The surface that the binder covers is built mainly from neighbouring strands, with helices and loops at its margins. It belongs to holo-[acyl-carrier-protein] synthase from Desulfovibrionales, an enzyme that attaches the phosphopantetheine arm to acyl carrier protein. The binder is a nanobody. Structures and outcomes alike are computed, not measured: every effect given here rests on how a structure prediction model scores the interface. Whether any of these designs really binds is unknown.

Target sequence: MIIGIGTDVVEMDRIASSIRRFGNRFLEKVLTRQERDHLPNHPTAYVAGRFAAKEACVKALGTGFSQGIWFQHIDVVSLDSGQPTIVLHGPALARSTSLDVHGIHISITHGRDIASAMVILEGK

Starting nanobody sequence: QVQLQESGGGLVQAGGSLRLSCAASGGTFSSIPMGWFRQAPGKEREFVAASINSGGTTYYADSVRGRFTISRDNAKNTVYLEMNSLKPEDTAVYYCAAPRPNTNLIYFSKHYGFWGQGTQVTVSS

Folding the sequences together gives this model.
């Protein structure tokens, strides 16, 4: 059973600009410690994809970034296959538990100008 | 058929160390999360640690953070739990587990579909 669906689209230029202007302050705001530990040399696509993924995730949860839910509560992690997955913490985990979520499915893609993500929350 | 086999348990004095191993067979584990749980007498099975990938993405229960280290060797299909600064409260049967396909809910035993037989760890005071 599908409990929630969220999608988001992010312009890569805006992410690139935020990285240039604010540096580590922007990265620390948007990315968890785990995600920053895997930051590539050319970070724009990586950051844009994770930003879109976290926006899509909180849309799927039905809250947005509200009820104490923030970027730091969502880890976007690559499995060894390259497939992305989401691990939730804190208030985001609490929300997913209250919805009886049994699986979180995510896809991230990007082209030249945009990154996009979709999140599906699956119940029993 | 996925099968998990723990080893390395035993009796150790408080402050000591043990290394648990979990050998996997009958499947491919290089692309999936692996976890450790424990169950003390009269208590429910509780989360200890999880390894999401070979790149070092790991999560720990607060009670073991800084003392326990989970790692994996995908070439050997083996997951390890290195336990340091052991306390009597760590006494439990330790289980290695793998989640059901397409689940990323690593903290709760109900989302794990494959379990080892367990290995006893006893920490004397």
């Amino acid at each position: 059973m599908i409990i929630g669906i969220g999608t988001d689209v992010v312009e890569m230029d805006r992410i690139a600009s935020s990285i240039r202007r604010f540096g580590n302050r922007f990265l620390e705001k948007v990315l968890t410690r785990q995600e920053r530990d895997h930051l590539p040399n050319h970070p724009t696509a990586y950051v844009a994809g994770r930003f879109a993924a976290k926006e899509a995730c909180v849309k799927a949860l039905g809250t947005g970034f509200s009820q104490g839910i923030w970027f730091q509560h969502i880890d976007v992690v690559s499995l060894d296959s390259g497939q992305p997955t989401i691990v939730l913490h804190g208030p985001a985990l609490a929300r997913s538990t209250s919805l009886d979520v049994h699986g979180i499915h995510i896809s991230i893609t990007h082209g030249r100008d945009i990154a996009s993500a979709m999140v599906i929350l699956e119940g029993k | 058929q996925v099968q998990l086999q723990e080893s390395g348990g035993g009796l150790v004095q408080a402050g000591g160390s043990l290394r648990l191993s979990c050998a996997a067979s009958g499947g491919t584990f290089s692309s999936i999360p692996m976890g450790w749980f424990r169950q003390a007498p009269g208590k429910e099975r509780e989360f200890v640690a999880a390894s999401i990938n070979s790149g070092g993405t790991t999560y720990y229960a607060d009670s073991v953070r800084g003392r326990f280290t989970i790692s994996r060797d995908n070439a050997k299909n083996t997951v390890y739990l290195e336990m340091n600064s052991l306390k009597p409260e760590d006494t439990a049967v330790y289980y290695c587990a793998a989640p059901r396909p397409n689940t990323n809910l690593i903290y709760f035993s109900k989302h794990y579909g494959f379990w080892g037989q367990g290995t006893q760890v006893t920490v004397s005071s």

Residues are numbered sequentially along each chain, not by an antibody scheme. On the target, Val77, Leu79, Val87 and Ile104 give the strands a nonpolar character, while Asp75 and Thr85 add polar groups. Gln34, His38 and Leu93 lie in helices, and Asp80, His89 and Val101 in loops.

In the starting model, CDR2 of the binder runs along one part of this surface. Its Ile52 and Thr57 pack on target Val77, Asn53 reaches the backbone of Ser78, Ser54 bonds to Asp80, and Tyr59 meets Asp75, Val87 and His89. CDR3 covers the rest: Asn104 bonds near Thr85, Leu105 lies on Val101 and His102, Ile106 on Val87, and Tyr107 on Val87, His89 and Leu93.

## Step 1: Thr57 and Asn104

If p.Thr57Ser and p.Asn104Ser are made in this binder, binding to the target is predicted to go up, by a plain margin. In CDR2, Thr57 packs on target Val77, whereas Ser57 only grazes Gln34, His38 and Val77. In CDR3, the Asn104 side chain hydrogen-bonds to Thr85 and to the backbone of Ile86 and Ile104; Ser104 keeps only the bond to the Ile86 backbone. Elsewhere, binder Ile52 gains packing on Val87, and Tyr59 on Gln34. The smaller side chains may let these neighbours settle closer, but the two mutations are not separated. The double mutant becomes the parent.

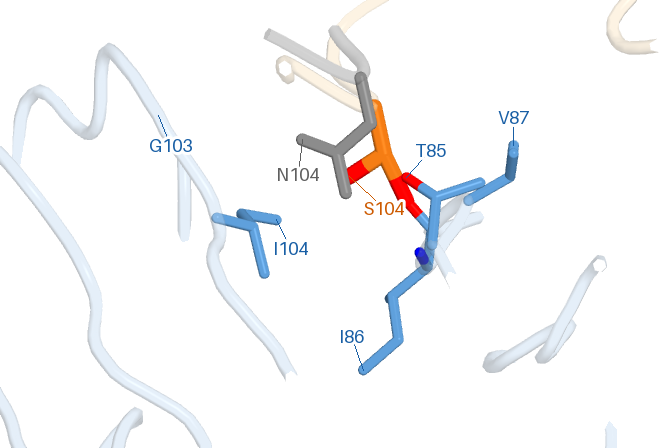
Close-up of p.Asn104Ser, with the old side chain in gray, the new one in orange and target residues Thr85, Ile86, Val87, Gly103 and Ile104 in blue. Throughout, dashed lines are the polar contacts of just the one model drawn; the text follows the consensus of the predictions, so the two can differ.

## Step 2: Asn53, Asn102 and Leu105

Should p.Asn53Asp, p.Asn102Gly and p.Leu105Val be made, recognition of the target is expected to deteriorate badly. Asn53 bonds to the Ser78 backbone and packs on Leu79; Asp53 instead sits close to target Asp80, and repulsion between the like charges probably contributes. In CDR3, Asn102 gives up its packing on His105, and Gly102 merely skims Gln83. Leu105 leaves Val101, His102 and Ile104, while Val105 packs on His105. The whole pose shifts: binder Asp62 gains bonds to His89 and the Gly90 backbone, but Tyr59 loses its bond to Asp75. No single mutation can be blamed, and the parent is unchanged.

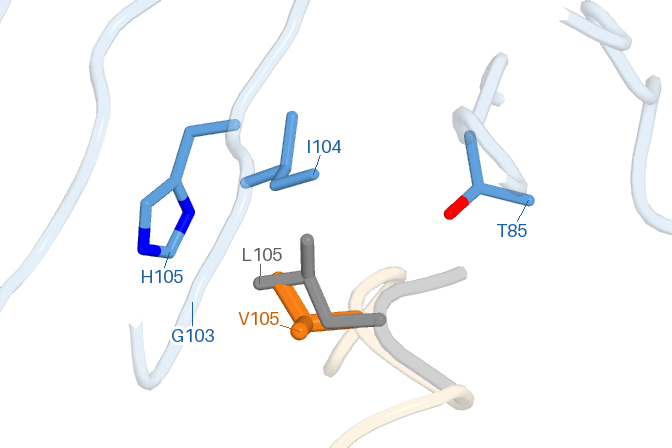
Close-up of p.Leu105Val, with the old binder laid onto the new pose and target residues Thr85, Gly103, Ile104 and His105 drawn.

## Step 3: Tyr107

The binder is altered by p.Tyr107Arg. Its grip on the target is thereby loosened, by a wide margin in the prediction. Tyr107, in CDR3, packs on His89 and Leu93 and hydrogen-bonds to His89. Arg107 keeps the bond but loses the packing, which suggests that a charged chain is a poor substitute for an aromatic ring beside Leu93. Other contacts move too: Asn74 loses its bond to Asp80 and Thr103 its bond to the His102 backbone, while Tyr59 gains one to Gln34. The parent keeps Tyr107.

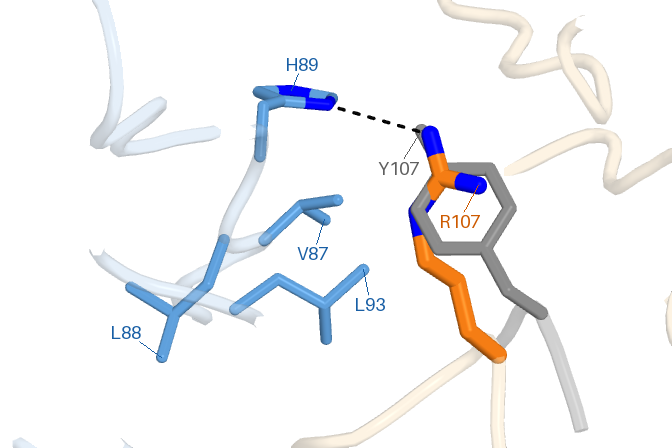
Close-up of p.Tyr107Arg, with target residues Val87, Leu88, His89 and Leu93 drawn.

## Step 4: Ile52, Gly55 and Tyr59

Against the parent, the combination of p.Ile52Thr, p.Gly55Arg and p.Tyr59Trp likely loses on binding, and the predicted loss is large. All three positions are in CDR2. In the parent, Ile52 packs on target Val77 and Val87, Gly55 lies lightly against His38 and Asp80, and Tyr59 packs on Gln34, Asp75, Val87 and His89 while bonding to Asp75. The variant's placement is too uncertain for new contacts to be read. Threonine is more polar than isoleucine and may suit the two valines less well, but the shares of the three mutations remain unknown. The parent stands.

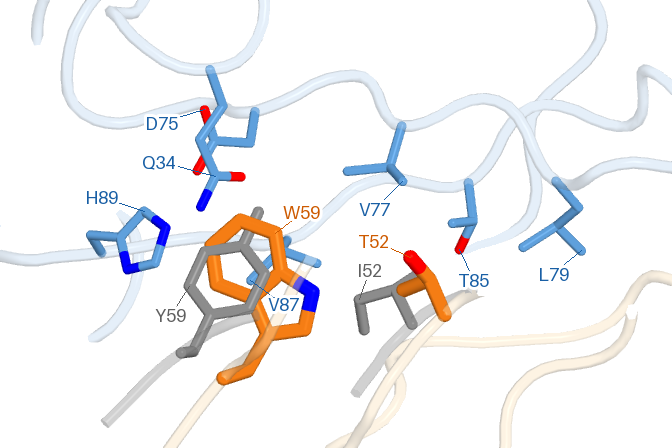
Close-up of p.Tyr59Trp and p.Ile52Thr, with target residues Gln34, Asp75, Val77, Leu79, Thr85, Val87 and His89 drawn.

## Step 5: Asn53

The case of the p.Asn53Tyr variant comes down to this: it is predicted to bind the target far worse. Here position 53 of CDR2 is tested alone. Asn53 uses its side chain to bond to the Ser78 backbone and also packs on Leu79. With Tyr53 the model finds no dependable arrangement, so the replacement contacts cannot be described. The likeliest reason is size, since tyrosine is much bulkier than the asparagine it replaces. Asn53 stays in the parent.

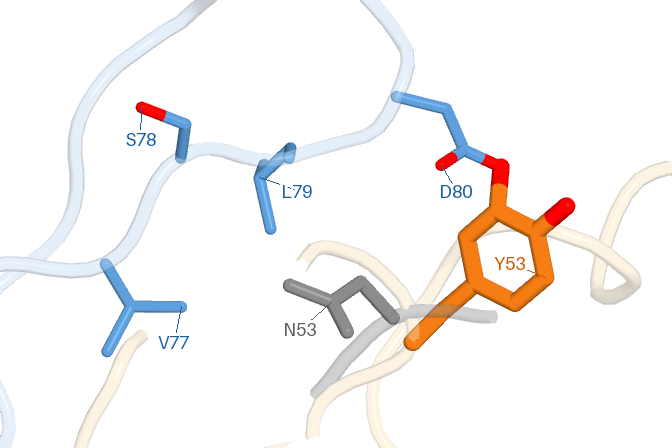
Close-up of p.Asn53Tyr, with target residues Val77, Ser78, Leu79 and Asp80 drawn.

## Step 6: Ser104

If p.Ser104Gly is made in this binder, binding to the target is predicted to stay put. The CDR3 residue Ser104 hydrogen-bonds through its side chain to the backbone of target Ile86. Gly104 has no side chain with which to do so, and makes only slight contact with Thr85, Ile86 and Val87. The unchanged outcome suggests that this one bond contributes little. The glycine is not adopted, and the parent retains Ser104.

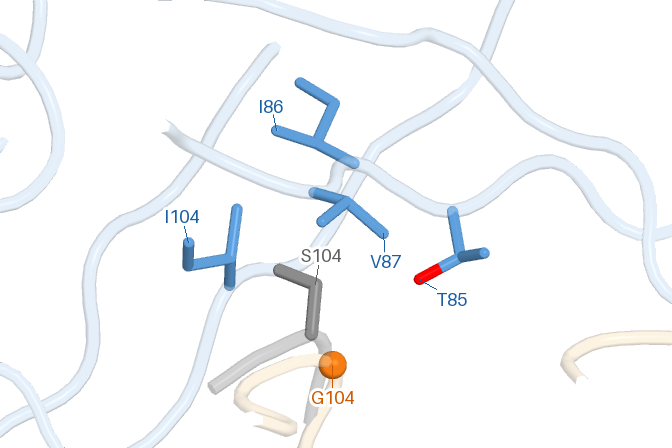
Close-up of p.Ser104Gly, with target residues Thr85, Ile86, Val87 and Ile104 drawn.

## Step 7: Asn53, Tyr59 and Ser104

Should p.Asn53Tyr, p.Tyr59Ile and p.Ser104Lys be made, recognition of the target is expected to deteriorate severely. The parent's contacts at stake are the Asn53 bond to the Ser78 backbone, the broad packing of Tyr59 with its bond to Asp75, and the Ser104 bond to the Ile86 backbone. No reliable pose replaces them. Tyr53 is already predicted to be very costly by itself, which may be enough to account for the result; what Ile59 and Lys104 add cannot be told. The parent is not changed.

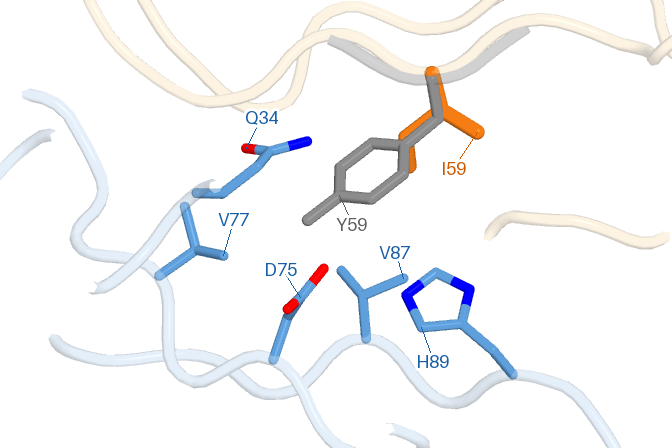
Close-up of p.Tyr59Ile, with the variant laid onto the earlier design's pose and target residues Gln34, Asp75, Val77, Val87 and His89 drawn.

## Step 8: Asn102, Ser104 and Leu105

The binder is altered by p.Asn102Met, p.Ser104Tyr and p.Leu105Val. Its grip on the target is thereby loosened, plainly though not drastically, according to the prediction. Met102 packs on target His105 just as Asn102 does. Tyr104 exchanges the bond to the Ile86 backbone for packing on Ile104. Leu105 packs on Val101, His102 and Ile104, whereas Val105 has only a glancing contact with Leu93. The shorter valine may fill this nonpolar area less well, but the trio is not taken apart. The parent remains as it was.

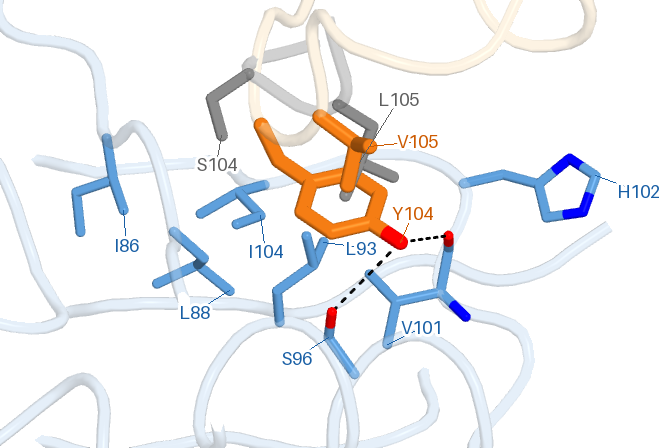
Close-up of p.Ser104Tyr and p.Leu105Val, with target residues Ile86, Leu88, Leu93, Ser96, Val101, His102 and Ile104 drawn.

## Step 9: Phe108

Against the parent, p.Phe108Leu likely ties on binding. Phe108, in CDR3, packs on target Leu93. Leu108 gives up that packing and just reaches Thr97. Since the predicted outcome hardly moves, the aromatic ring at this position is probably not essential. The parent goes forward with Phe108.

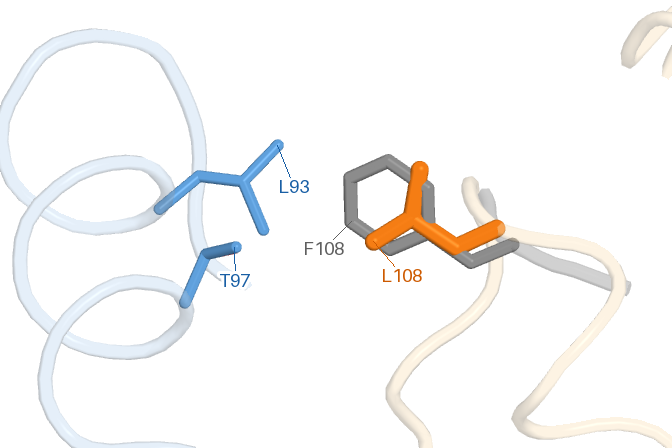
Close-up of p.Phe108Leu, with target residues Leu93 and Thr97 drawn.

## Step 10: Ser54, Ser104 and Tyr107

For the variant carrying p.Ser54Thr, p.Ser104Phe and p.Tyr107Leu, the short version is that it is predicted to bind the target far worse. In the parent, Ser54 bonds to target Asp80 through both its backbone and its side chain, Ser104 bonds to the Ile86 backbone, and Tyr107 bonds to His89 while packing on His89 and Leu93. The variant has no trustworthy pose to compare. Leucine cannot supply a side-chain hydrogen bond to His89, which may be part of the cost, but the three mutations cannot be ranked. The parent is retained.

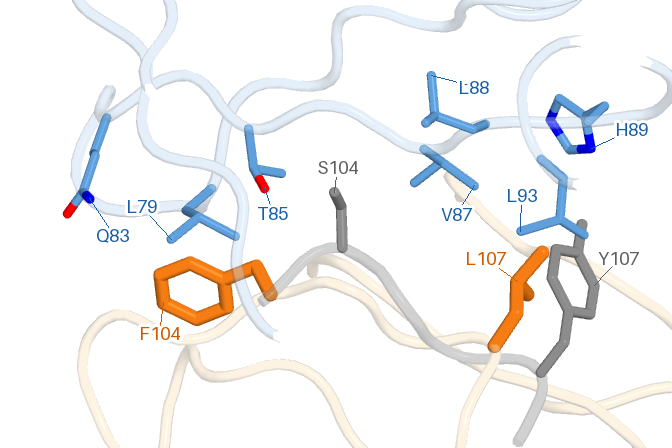
Close-up of p.Ser104Phe and p.Tyr107Leu, with target residues Leu79, Gln83, Thr85, Val87, Leu88, His89 and Leu93 drawn.

## Step 11: Ser30, Tyr59 and Tyr107

If p.Ser30Thr, p.Tyr59Ser and p.Tyr107Arg are made in this binder, binding to the target is predicted to go down sharply. In CDR1, residue 30 lies lightly against Asp80 before and after. Tyr59 loses Gln34, Asp75 and His89, leaving Ser59 on Val87 alone. Arg107 also packs on Val87, without the parent's contacts to His89 and Leu93. The pose shifts, and a new bond from binder Arg65 to His89 does not rescue it. Arg107 is predicted to be very harmful alone, so it probably accounts for much of the loss; the share of Ser59 is unresolved. The parent is kept.

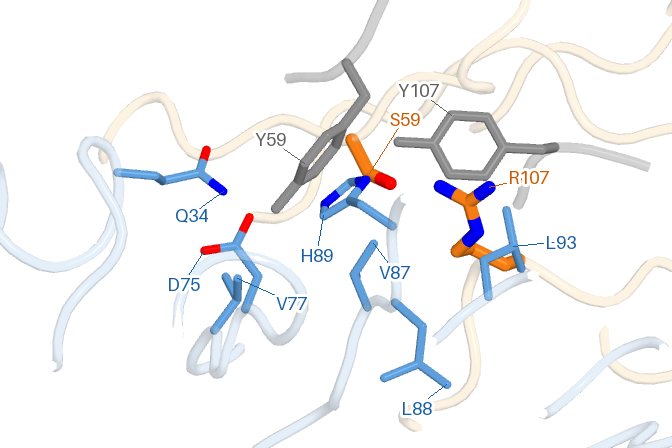
Close-up of p.Tyr59Ser and p.Tyr107Arg, with target residues Gln34, Asp75, Val77, Val87, Leu88, His89 and Leu93 drawn.

## Step 12: Tyr59 and Tyr107

Should p.Tyr59Thr and p.Tyr107Ser be made, recognition of the target is expected to deteriorate, by a plain margin. Thr59 packs only on Val87, and Ser107 scarcely meets that same residue. Both tyrosines' contacts with His89 vanish, as does the Tyr59 bond to Asp75. The pose shifts so that binder Asp62 takes over His89 and bonds to the Gly90 backbone. Two small side chains probably cannot cover the area that two aromatic rings do, though neither mutation is tested alone here. Both tyrosines remain in the parent.

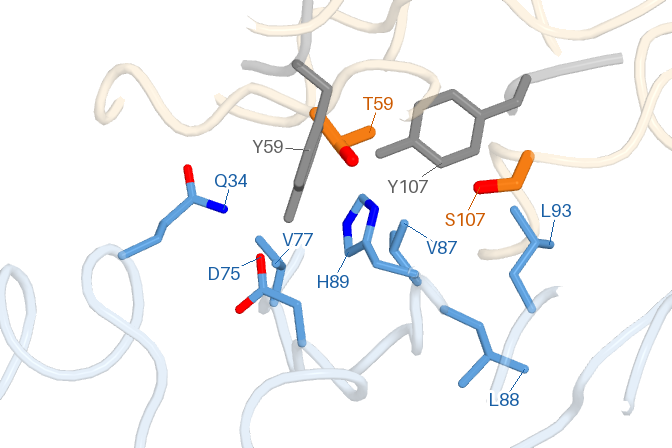
Close-up of p.Tyr59Thr and p.Tyr107Ser, with target residues Gln34, Asp75, Val77, Val87, Leu88, His89 and Leu93 drawn.

## Step 13: Ile106

The binder is altered by p.Ile106Arg. Its grip on the target is thereby loosened, and the predicted drop is large. Ile106 is a CDR3 residue that packs on target Val87, one nonpolar side chain against another. The position of Arg106 is not predicted with confidence, so its own contacts are unknown. A positive charge is likely to be unwelcome where isoleucine meets valine. The parent keeps Ile106.

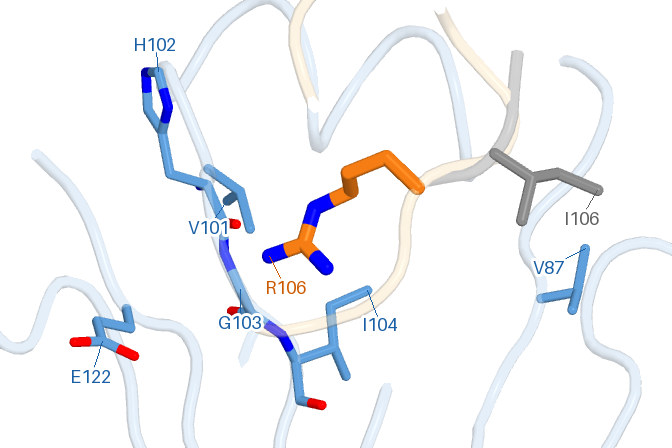
Close-up of p.Ile106Arg, with the variant laid onto the earlier design's pose and target residues Val87, Val101, His102, Gly103, Ile104 and Glu122 drawn.

## Step 14: Ser31

Against the parent, p.Ser31Asp likely wins on binding, by a plain margin. Ser31, in CDR1, makes only faint contact with target Leu79 and Ser81. Asp31 packs on both, and its side chain hydrogen-bonds to Ser81 and to the backbone of Asp80 and Ser81. These new bonds probably outweigh any repulsion from the nearby charge of Asp80. The parent now carries Asp31.

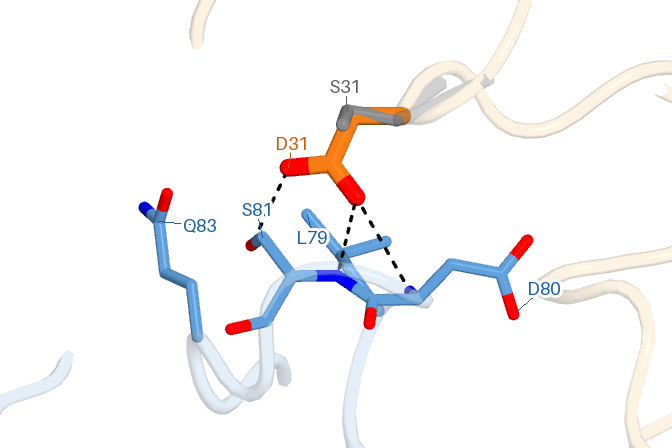
Close-up of p.Ser31Asp, with target residues Leu79, Asp80, Ser81 and Gln83 drawn.

## Step 15: Ile106 and Ser109

What the variant with p.Ile106Val and p.Ser109Ala amounts to is this: it is predicted to bind the target worse, by a plain margin. Ile106 packs on Val87, but the shorter Val106 barely reaches it. Residue 109 has no lasting contact with the target as either serine or alanine. Suspicion therefore falls on the lost packing at 106, although the pair is not separated. Neither mutation enters the parent.

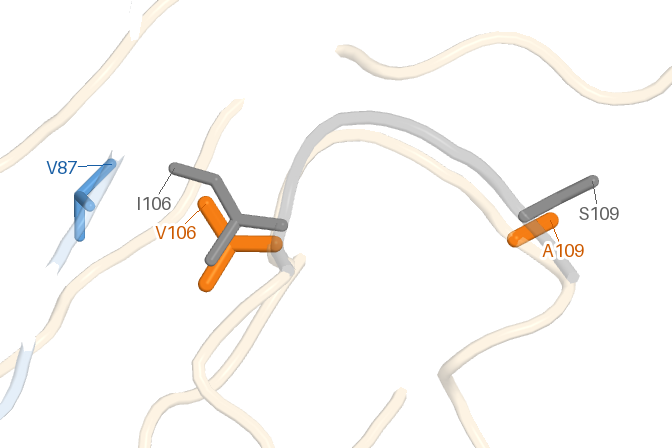
Close-up of p.Ile106Val and p.Ser109Ala, with target residue Val87 drawn.

## Step 16: Thr58, Pro99 and His111

If p.Thr58Ala, p.Pro99Leu and p.His111Phe are made in this binder, binding to the target is predicted to go up, again plainly. Residue 58 bonds to Gln34 through its backbone, and Ala58 preserves this. Residue 99 has no steady target contact in either form. Phe111 packs on target His102 as His111 does. Meanwhile Ile52 loses Val87, Leu105 loses Ile104, and binder Lys110 loses a salt bridge to Asp100. The contacts thus do not explain the gain, nor can it be assigned to one mutation. All three are carried into the parent.

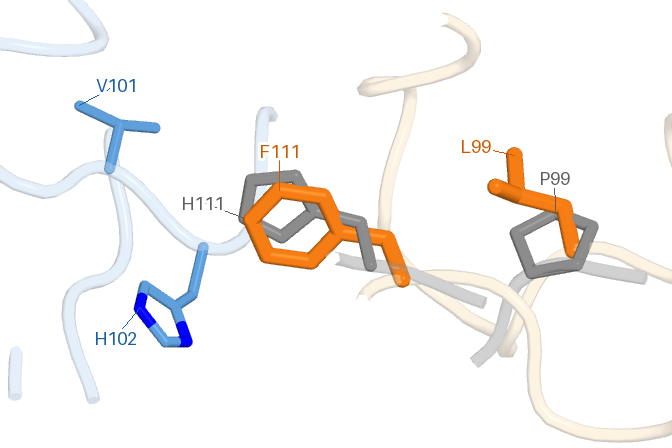
Close-up of p.His111Phe and p.Pro99Leu, with target residues Val101 and His102 drawn.

## Step 17: Pro33

Should p.Pro33Val be made, recognition of the target is expected to continue unaltered. Pro33, in CDR1, packs on target Leu79, while Val33 touches it only lightly. Both side chains are nonpolar, which may be why the exchange matters so little. The parent keeps Pro33.

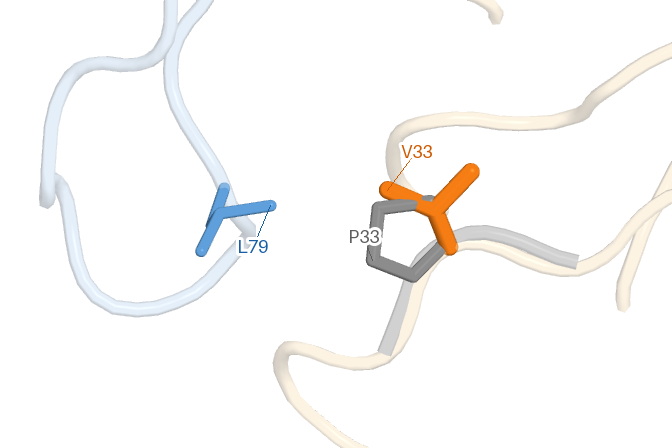
Close-up of p.Pro33Val, with target residue Leu79 drawn.

## The final design

The best design is the parent left after step 16. It carries p.Ser31Asp, p.Thr57Ser, p.Thr58Ala, p.Pro99Leu, p.Asn104Ser and p.His111Phe, and is predicted to bind far better than the starting nanobody, with a confidently modelled interface.

Final nanobody sequence: QVQLQESGGGLVQAGGSLRLSCAASGGTFSDIPMGWFRQAPGKEREFVAASINSGGSAYYADSVRGRFTISRDNAKNTVYLEMNSLKPEDTAVYYCAALRPNTSLIYFSKFYGFWGQGTQVTVSS

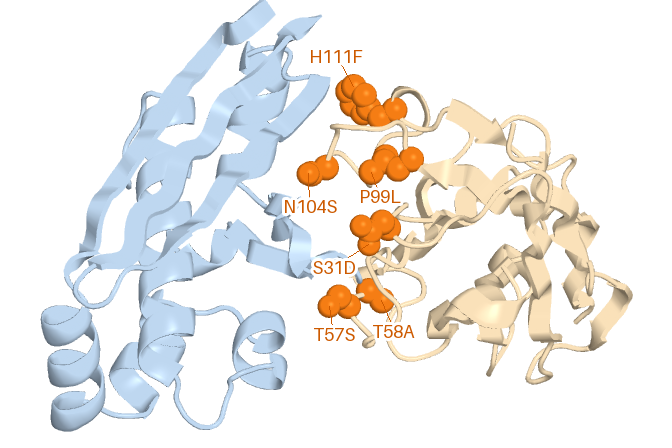
The whole final complex, with the target in pale blue, the binder in pale orange and the side chains that differ from the start as orange spheres.

## What this target wants from a binder

The predictions favor nonpolar and aromatic side chains over the target's Val77, Val87 and Leu93, framed by hydrogen bonds around Ser78, Asp80 and Ser81. The clearest evidence comes from positions changed alone. Tyr107 should stay aromatic, since arginine is very costly there, and leucine and serine appear only in losing combinations. Ile106 should stay nonpolar: arginine is again very costly, and even valine is part of a losing pair. Asn53 suits its place beside Ser78 and Leu79, where tyrosine is heavily disfavored and aspartate falls in a losing trio. Asp31 is the one gain tied to a single mutation and to visible new bonds.

Other lessons are less certain. Tyr59 and Ile52 look worth keeping, but their replacements are tested only in company, as is valine for Leu105. Position 104 accepts serine or glycine equally well, while its larger replacements occur only in losing groups. Phe108 and Pro33 tolerate the nonpolar exchanges tried.

What to avoid, then, is arginine at 106 or 107, bulk at 53, and probably a negative charge at 53 near Asp80. Asp31 shows that a negative charge close by can still be favorable when it finds hydrogen bonds.